The target is a BolA-like protein from Pezizomycotina fungi: MSASSGVTPESLKALLEEKVGAVHVEIADLSGGCGQMFEAVIVSQQFEKKTTLARHRLVNAALKEQIAAIHAWTPKCHTPEEWEKKKAQA

The starting binder is a nanobody: QVQLVEYGGGSVQAGGYLRLSCVASGSISTPYEMGWYRQAPGKERELVASIFKSGGTDYADSVKGRFTISRDNAKNTVYLQMNSLKPEDTAVYYCAAGPSPYSETDYWGQGTQVTVSS

Here is the predicted structure of the unmutated complex.
Amino acid sequence: MSASSGVTPESLKALLEEKVGAVHVEIADLSGGCGQMFEAVIVSQQFEKKTTLARHRLVNAALKEQIAAIHAWTPKCHTPEEWEKKKAQA
Amino acid sequence: QVQLVEYGGGSVQAGGYLRLSCVASGSISTPYEMGWYRQAPGKERELVASIFKSGGTDYADSVKGRFTISRDNAKNTVYLQMNSLKPEDTAVYYCAAGPSPYSETDYWGQGTQVTVSS
């Protein structure tokens, strides 16, 4: 296992809930548990009326220290309304 | 100063394919993220696909399995391969780039028309 970043799915979820108002978070560690590559589904009302790029910046500002410590970060940001529509179409 | 220029738009029949490209130039190093957005008449601009310089991607559900985004970091270029095109894909397609994870300014291209006729 490569060197761990010290960043965990649990710590990312807590920060997203606290700082981004996330009501639903799904996090996958794509680095085999080394905490170096994450993909996240993030649902928050704070994303309403924002472009995808602006949503990513809101998230990245909240996670600045964590993103600096890892190799890759891929957020997928939805409003609650968008998320409900996405689930209905699955 | 940064400019994004889209290429590859045009008219095709349903079931056809197109490949869009977007070149970022000016005082910009490899953008943290690039993406394709589209806006049909009377509709809001929506994400089609995005790609991070690390290789992570995201797609709108309506295009998954049909469209593929890719990038060439050495050329500051993002591509959108559009297969199995449908009339509902008709829109102006815009390229966008976020130069850094924390940048307050995003850059947008002028758009390129894609028209898919039945």

Residues are numbered sequentially along each chain, not by an antibody scheme. All structures and binding outcomes here are computed predictions, and none is measured in an experiment.

The site has a helical part, including target residues T52, L53, H56, R57 and N60, and a strand running from A72 to K76. In the starting model, the binder's CDR1 and CDR3 loops meet the helical part, while CDR2 lies against the strand. The binder's framework reaches target T52 and K86. Each variant is made from the best design so far, called the incumbent, and is compared with it.

## Variant 1: Y32S

Binder Y32, in CDR1, only grazes target N60 and W73. Under Y32S, predicted affinity moves sharply downward. The model no longer places the binder with confidence. Such light contacts do not explain so large a loss, though the aromatic ring may help shape the loop.

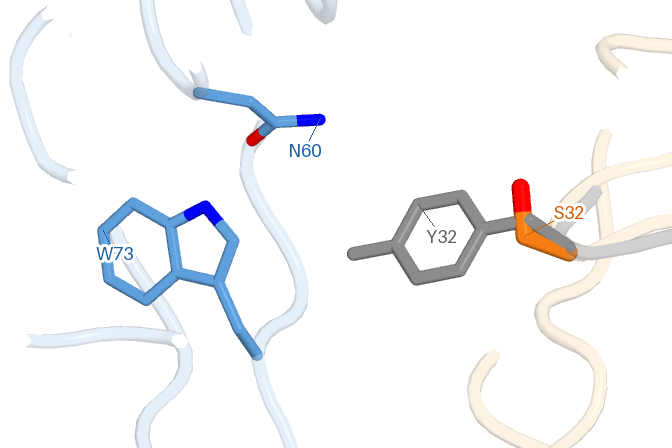
Y32S is laid onto the earlier design's pose, with the old side chain in gray, the new one in orange and target N60 and W73 in blue. Throughout, dashed lines are the polar contacts of just the one model drawn; the discussion ignores those that don't recur across predictions.

## Variant 2: P101E

Binder P101, in CDR3, rests against target N60 and hydrogen-bonds to it through the backbone. P101E greatly lowers predicted affinity, and no reliable pose emerges. Proline restricts backbone rotation, so a flexible glutamate may fail to hold the loop where that bond can form.

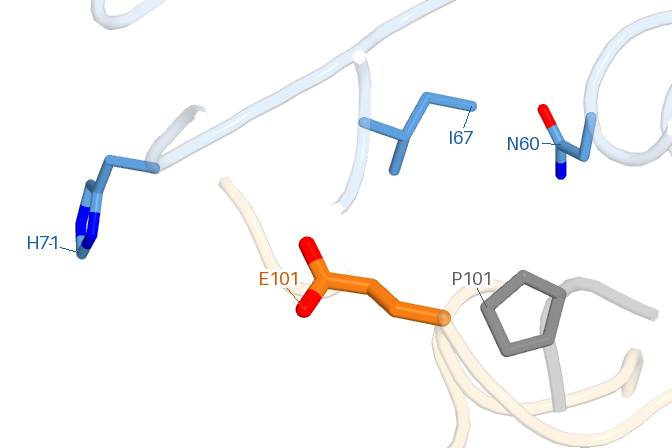
P101E is shown with target N60, I67 and H71.

## Variant 3: S54N

In CDR2, binder S54 sits against target A72. Were the binder to take on S54N, the expected result would be a large loss of binding. The docking becomes uncertain, possibly because there is too little room beside the strand for the larger amide.

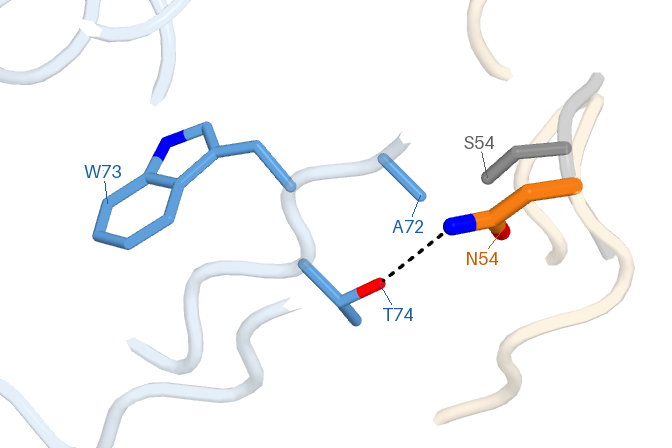
S54N appears beside target A72, W73 and T74.

## Variant 4: D106G

Binder D106, in CDR3, contacts target L53 and forms a salt bridge with R57. The computed affinity conferred by D106G trails that of the incumbent by a wide margin, with no convincing pose. Glycine offers neither charge nor a side chain to pack, and it may also loosen the loop.

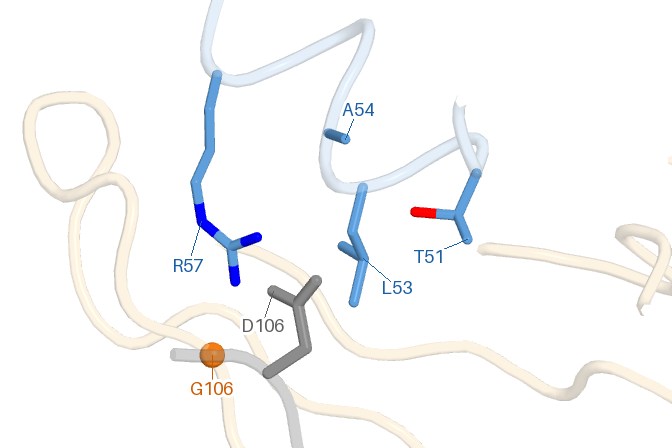
D106G is shown among target T51, L53, A54 and R57.

## Variant 5: G98L

Binder G98, also in CDR3, makes only marginal contact with target L53. Under G98L, predicted affinity for the target goes up substantially, and this variant becomes the incumbent.

The leucine lies against target R57, probably supplying nonpolar packing along the helix that glycine cannot. The interface also adjusts elsewhere. Binder Y32 gains a hydrogen bond to the backbone of target W73, while binder Y102 leaves target N60 and binder S103 loses its backbone hydrogen bond to target R57. Some of the benefit may come from this resettling.

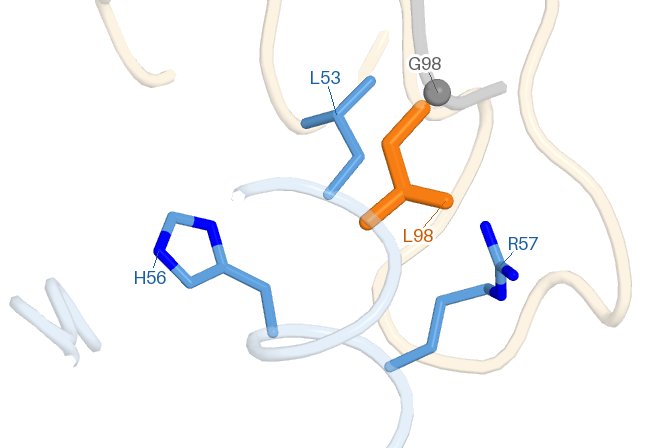
G98L is shown with target L53, H56 and R57.

## Variant 6: P99E

The next CDR3 residue, P99, has no lasting contact with the target. Under P99E, modelled affinity moves downward. The glutamate finds no steady partner either, although binder Y102 regains its contact with target N60. The contacts leave the loss unexplained; reduced loop stiffness is one possibility.

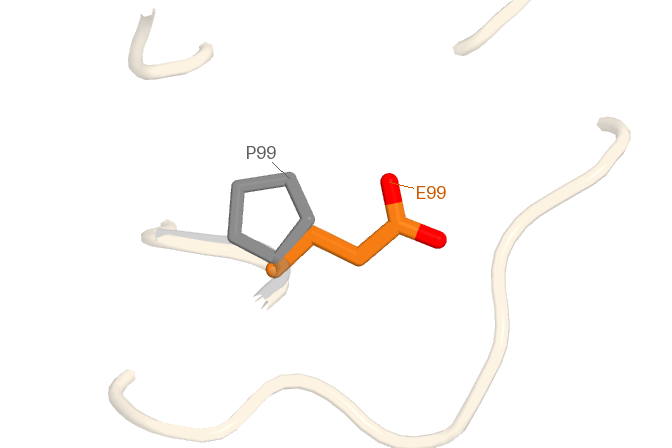
P99E is shown with no target residue near enough to draw.

## Variant 7: Y32D

In the incumbent, binder Y32 hydrogen-bonds to the backbone of target W73. Y32D lowers predicted affinity. Aspartate keeps no steady contact with the target, and it is probably too short to span the gap that tyrosine bridges.

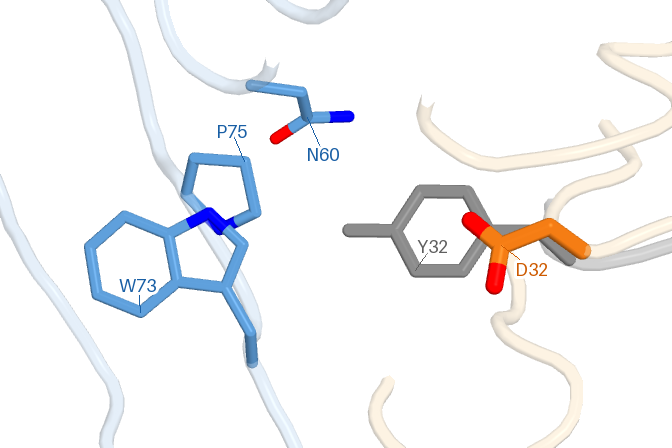
Y32D appears with target N60, W73 and P75.

## Variant 8: E33K

Binder E33, in CDR1, leans on target L53 and hydrogen-bonds to H56. Were the binder to take on E33K, the predicted result would be a severe loss of binding. No dependable complex is found. Charged lysine cannot accept a hydrogen bond as glutamate can, and it probably suits a helix bearing H56 and R57 poorly.

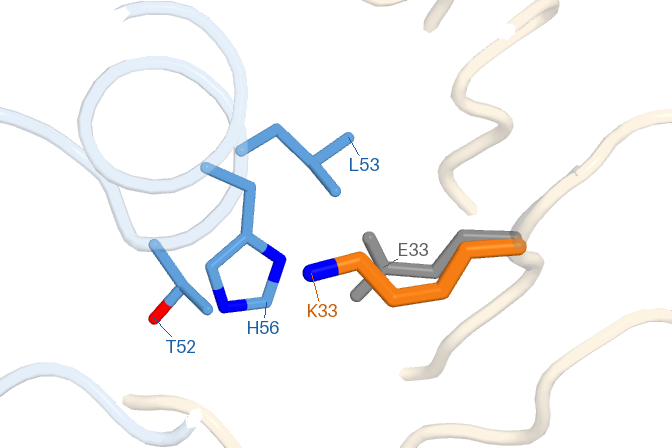
E33K is laid onto the earlier design's pose beside target T52, L53 and H56.

## Variant 9: A97W+E104W

In the binder's CDR3, A97 brushes target L53 and E104 brushes target R57. The expected affinity conferred by A97W+E104W falls far below that of the incumbent, and the binder's placement becomes uncertain. A light contact need not mean there is room for a large ring. Crowding or the lost negative charge could be responsible, but the two mutations cannot be judged separately.

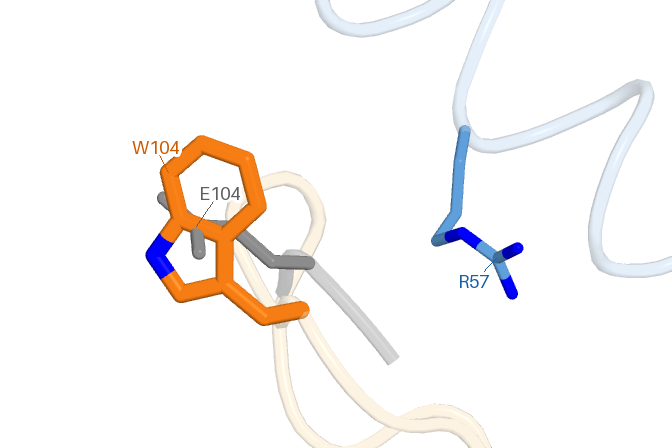
E104W is laid onto the earlier design's pose next to target R57.

## Variant 10: Y32S+F52S

Binder Y32 bonds to the backbone of target W73, and binder F52, in CDR2, covers target T74 and P75. Under Y32S+F52S, computed affinity goes down steeply, leaving no trustworthy pose. Two small serines presumably cannot replace two aromatic side chains along the strand, though each one's share of the loss is unknown.

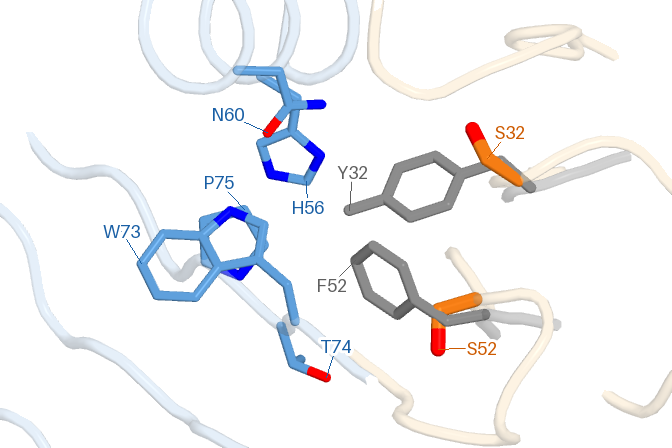
Y32S and F52S are shown with target H56, N60, W73, T74 and P75.

## Variant 11: E33T+F52Y

Binder E33 engages target L53 and H56, while binder F52 meets target T74 and P75. Under E33T+F52Y, predicted affinity moves far downward, and the model cannot settle on a complex. Threonine may be too short to reach H56, or the added tyrosine hydroxyl may fit badly against the strand. Either or both could account for the result.

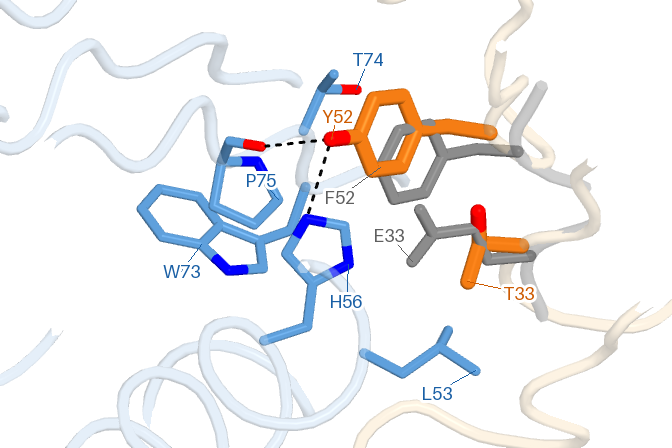
E33T and F52Y appear with target L53, H56, W73, T74 and P75.

## Variant 12: A97F+L98F

Binder A97 lightly contacts target L53, and binder L98 rests on target R57. A97F+L98F lowers expected affinity greatly, with no reliable docking. Adjacent rigid rings may overfill the space against the helix. Both variants that enlarge A97 fare badly, but each carries a second mutation, so a size limit there remains an inference.

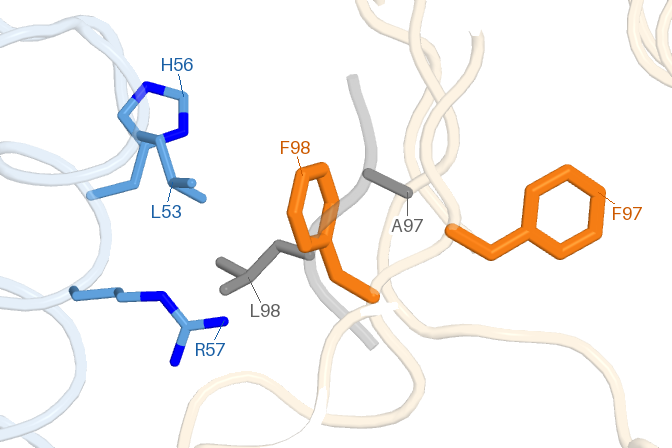
A97F and L98F are shown with target L53, H56 and R57.

## Variant 13: I28T+S54G

Binder I28, in CDR1, has no steady target contact, and binder S54 now only skims target A72 and T74. Were the binder to take on I28T+S54G, the predicted result would be a large improvement in binding. Both mutations join G98L in the new incumbent.

T28 likewise makes no steady contact, and G54 just grazes target M37 and A72, so the contacts do not explain the gain. Glycine may let CDR2 turn more comfortably beside the strand, which would agree with the poor showing of the larger asparagine. Threonine might instead help by making CDR1 less hydrophobic. Neither mutation is tested alone.

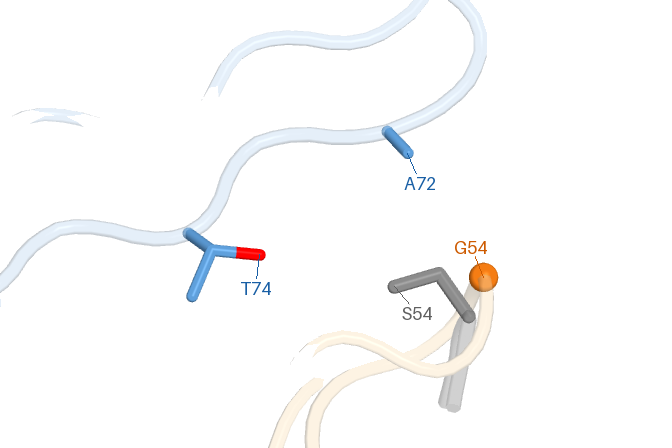
S54G is shown beside target A72 and T74.

## Variant 14: D58N+S103G

Binder D58, in CDR2, lies against target K76, and binder S103, in CDR3, is in faint contact with target R57. The modelled affinity conferred by D58N+S103G trails that of the incumbent badly.

N58 still meets K76 and adds a hydrogen bond to the backbone of target P75, while G103 stays in faint contact with R57. However, binder T57 loses its backbone hydrogen bond to target K76. That loss, the missing charge near the lysine and a looser CDR3 may together outweigh the new bond.

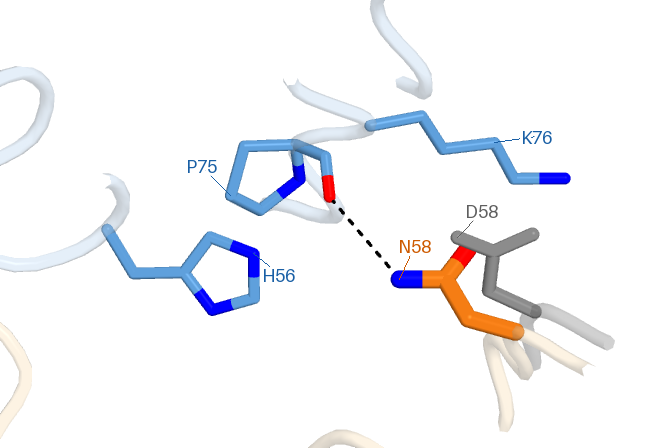
D58N appears with target H56, P75 and K76.

## Variant 15: F52S

Binder F52 now spans both parts of the site, touching target H56, T74 and P75. Under F52S alone, predicted affinity goes down sharply, and the pose becomes unreliable. The likely reason is that a small polar side chain cannot supply the broad packing surface of the ring.

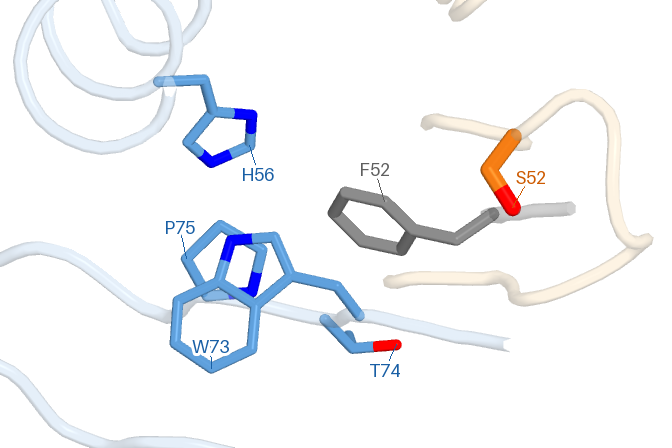
F52S is shown with target H56, W73, T74 and P75.

## Variant 16: T28D

Binder T28 has no regular partner on the target. Under T28D, computed affinity scarcely moves, and the incumbent keeps its threonine. Aspartate also makes no steady contact, which suggests that this position accepts either small polar residue.

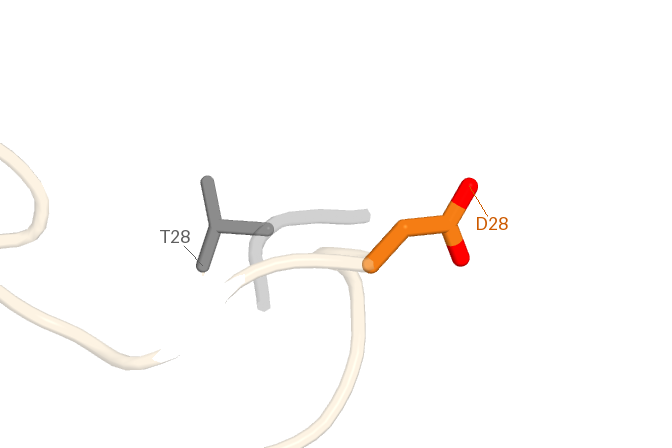
T28D is shown with no target residue within drawing range.

## Variant 17: D58N

Binder D58, which contacts target K76, is now mutated with binder S103 left in place. D58N lowers predicted affinity. The asparagine stays against K76, but two hydrogen bonds disappear: one from the backbone of binder T57 to target K76, and one from binder Y102 to the backbone of target K64.

Because aspartate and asparagine are similar in size, the negative charge near K76 probably matters. The loss is smaller than with D58N+S103G, which suggests that S103G adds a cost in that pair.

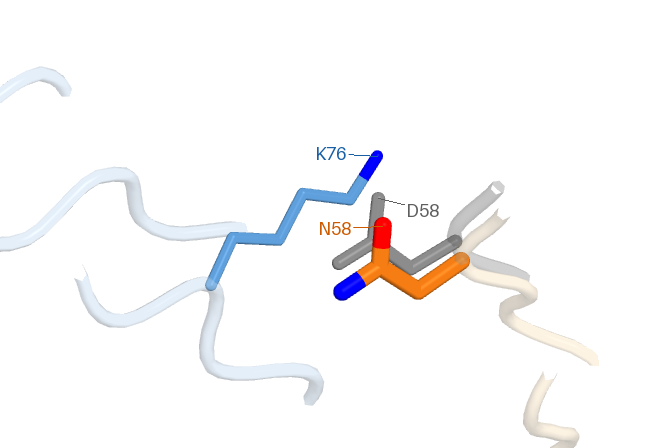
D58N is shown next to target K76.

## The resulting design

The best design overall is variant 13, which carries I28T+S54G+G98L and is predicted to bind far better than the starting nanobody, with a confidently modelled interface.

Its sequence is: QVQLVEYGGGSVQAGGYLRLSCVASGSTSTPYEMGWYRQAPGKERELVASIFKGGGTDYADSVKGRFTISRDNAKNTVYLQMNSLKPEDTAVYYCAALPSPYSETDYWGQGTQVTVSS

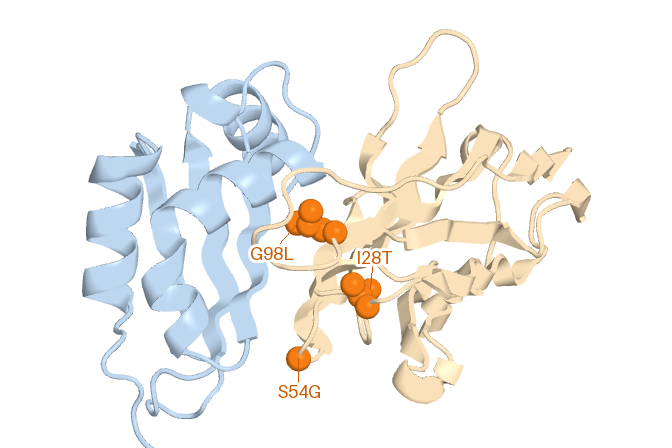
The whole final complex shows the target in pale blue and the binder in pale orange, with side chains that differ from the start as orange spheres.

On the helical part of the target, the predictions favor acidic side chains combined with moderate nonpolar bulk. Binder E33 hydrogen-bonds to target H56, binder D106 pairs with target R57, and a leucine at binder position 98 fits against target L53 and R57. Further along CDR3, P101 holds target N60 and I67, while binder Y102 bonds to the backbone of target K64 and A68.

Along the strand, they favor aromatic residues at binder positions 32 and 52, with tyrosine reaching the backbone of target W73 and phenylalanine covering target H56, T74 and P75. Aspartate is preferred to asparagine at binder position 58, beside target K76. Glycine at 54 and threonine at 28 are favored as a pair, and aspartate serves about as well at 28. Framework Y37 and D61 contact target T52 and K86 respectively, though they, like Y102, are not tested by mutation.

The predictions argue against removing the binder's negative charges at 33, 58 and 106, shrinking its rings at 32 and 52, replacing its CDR3 prolines with glutamate, or putting asparagine at 54. They also disfavor the pairs of large aromatic residues tried in CDR3, where a single leucine at 98 is the added bulk that pays off.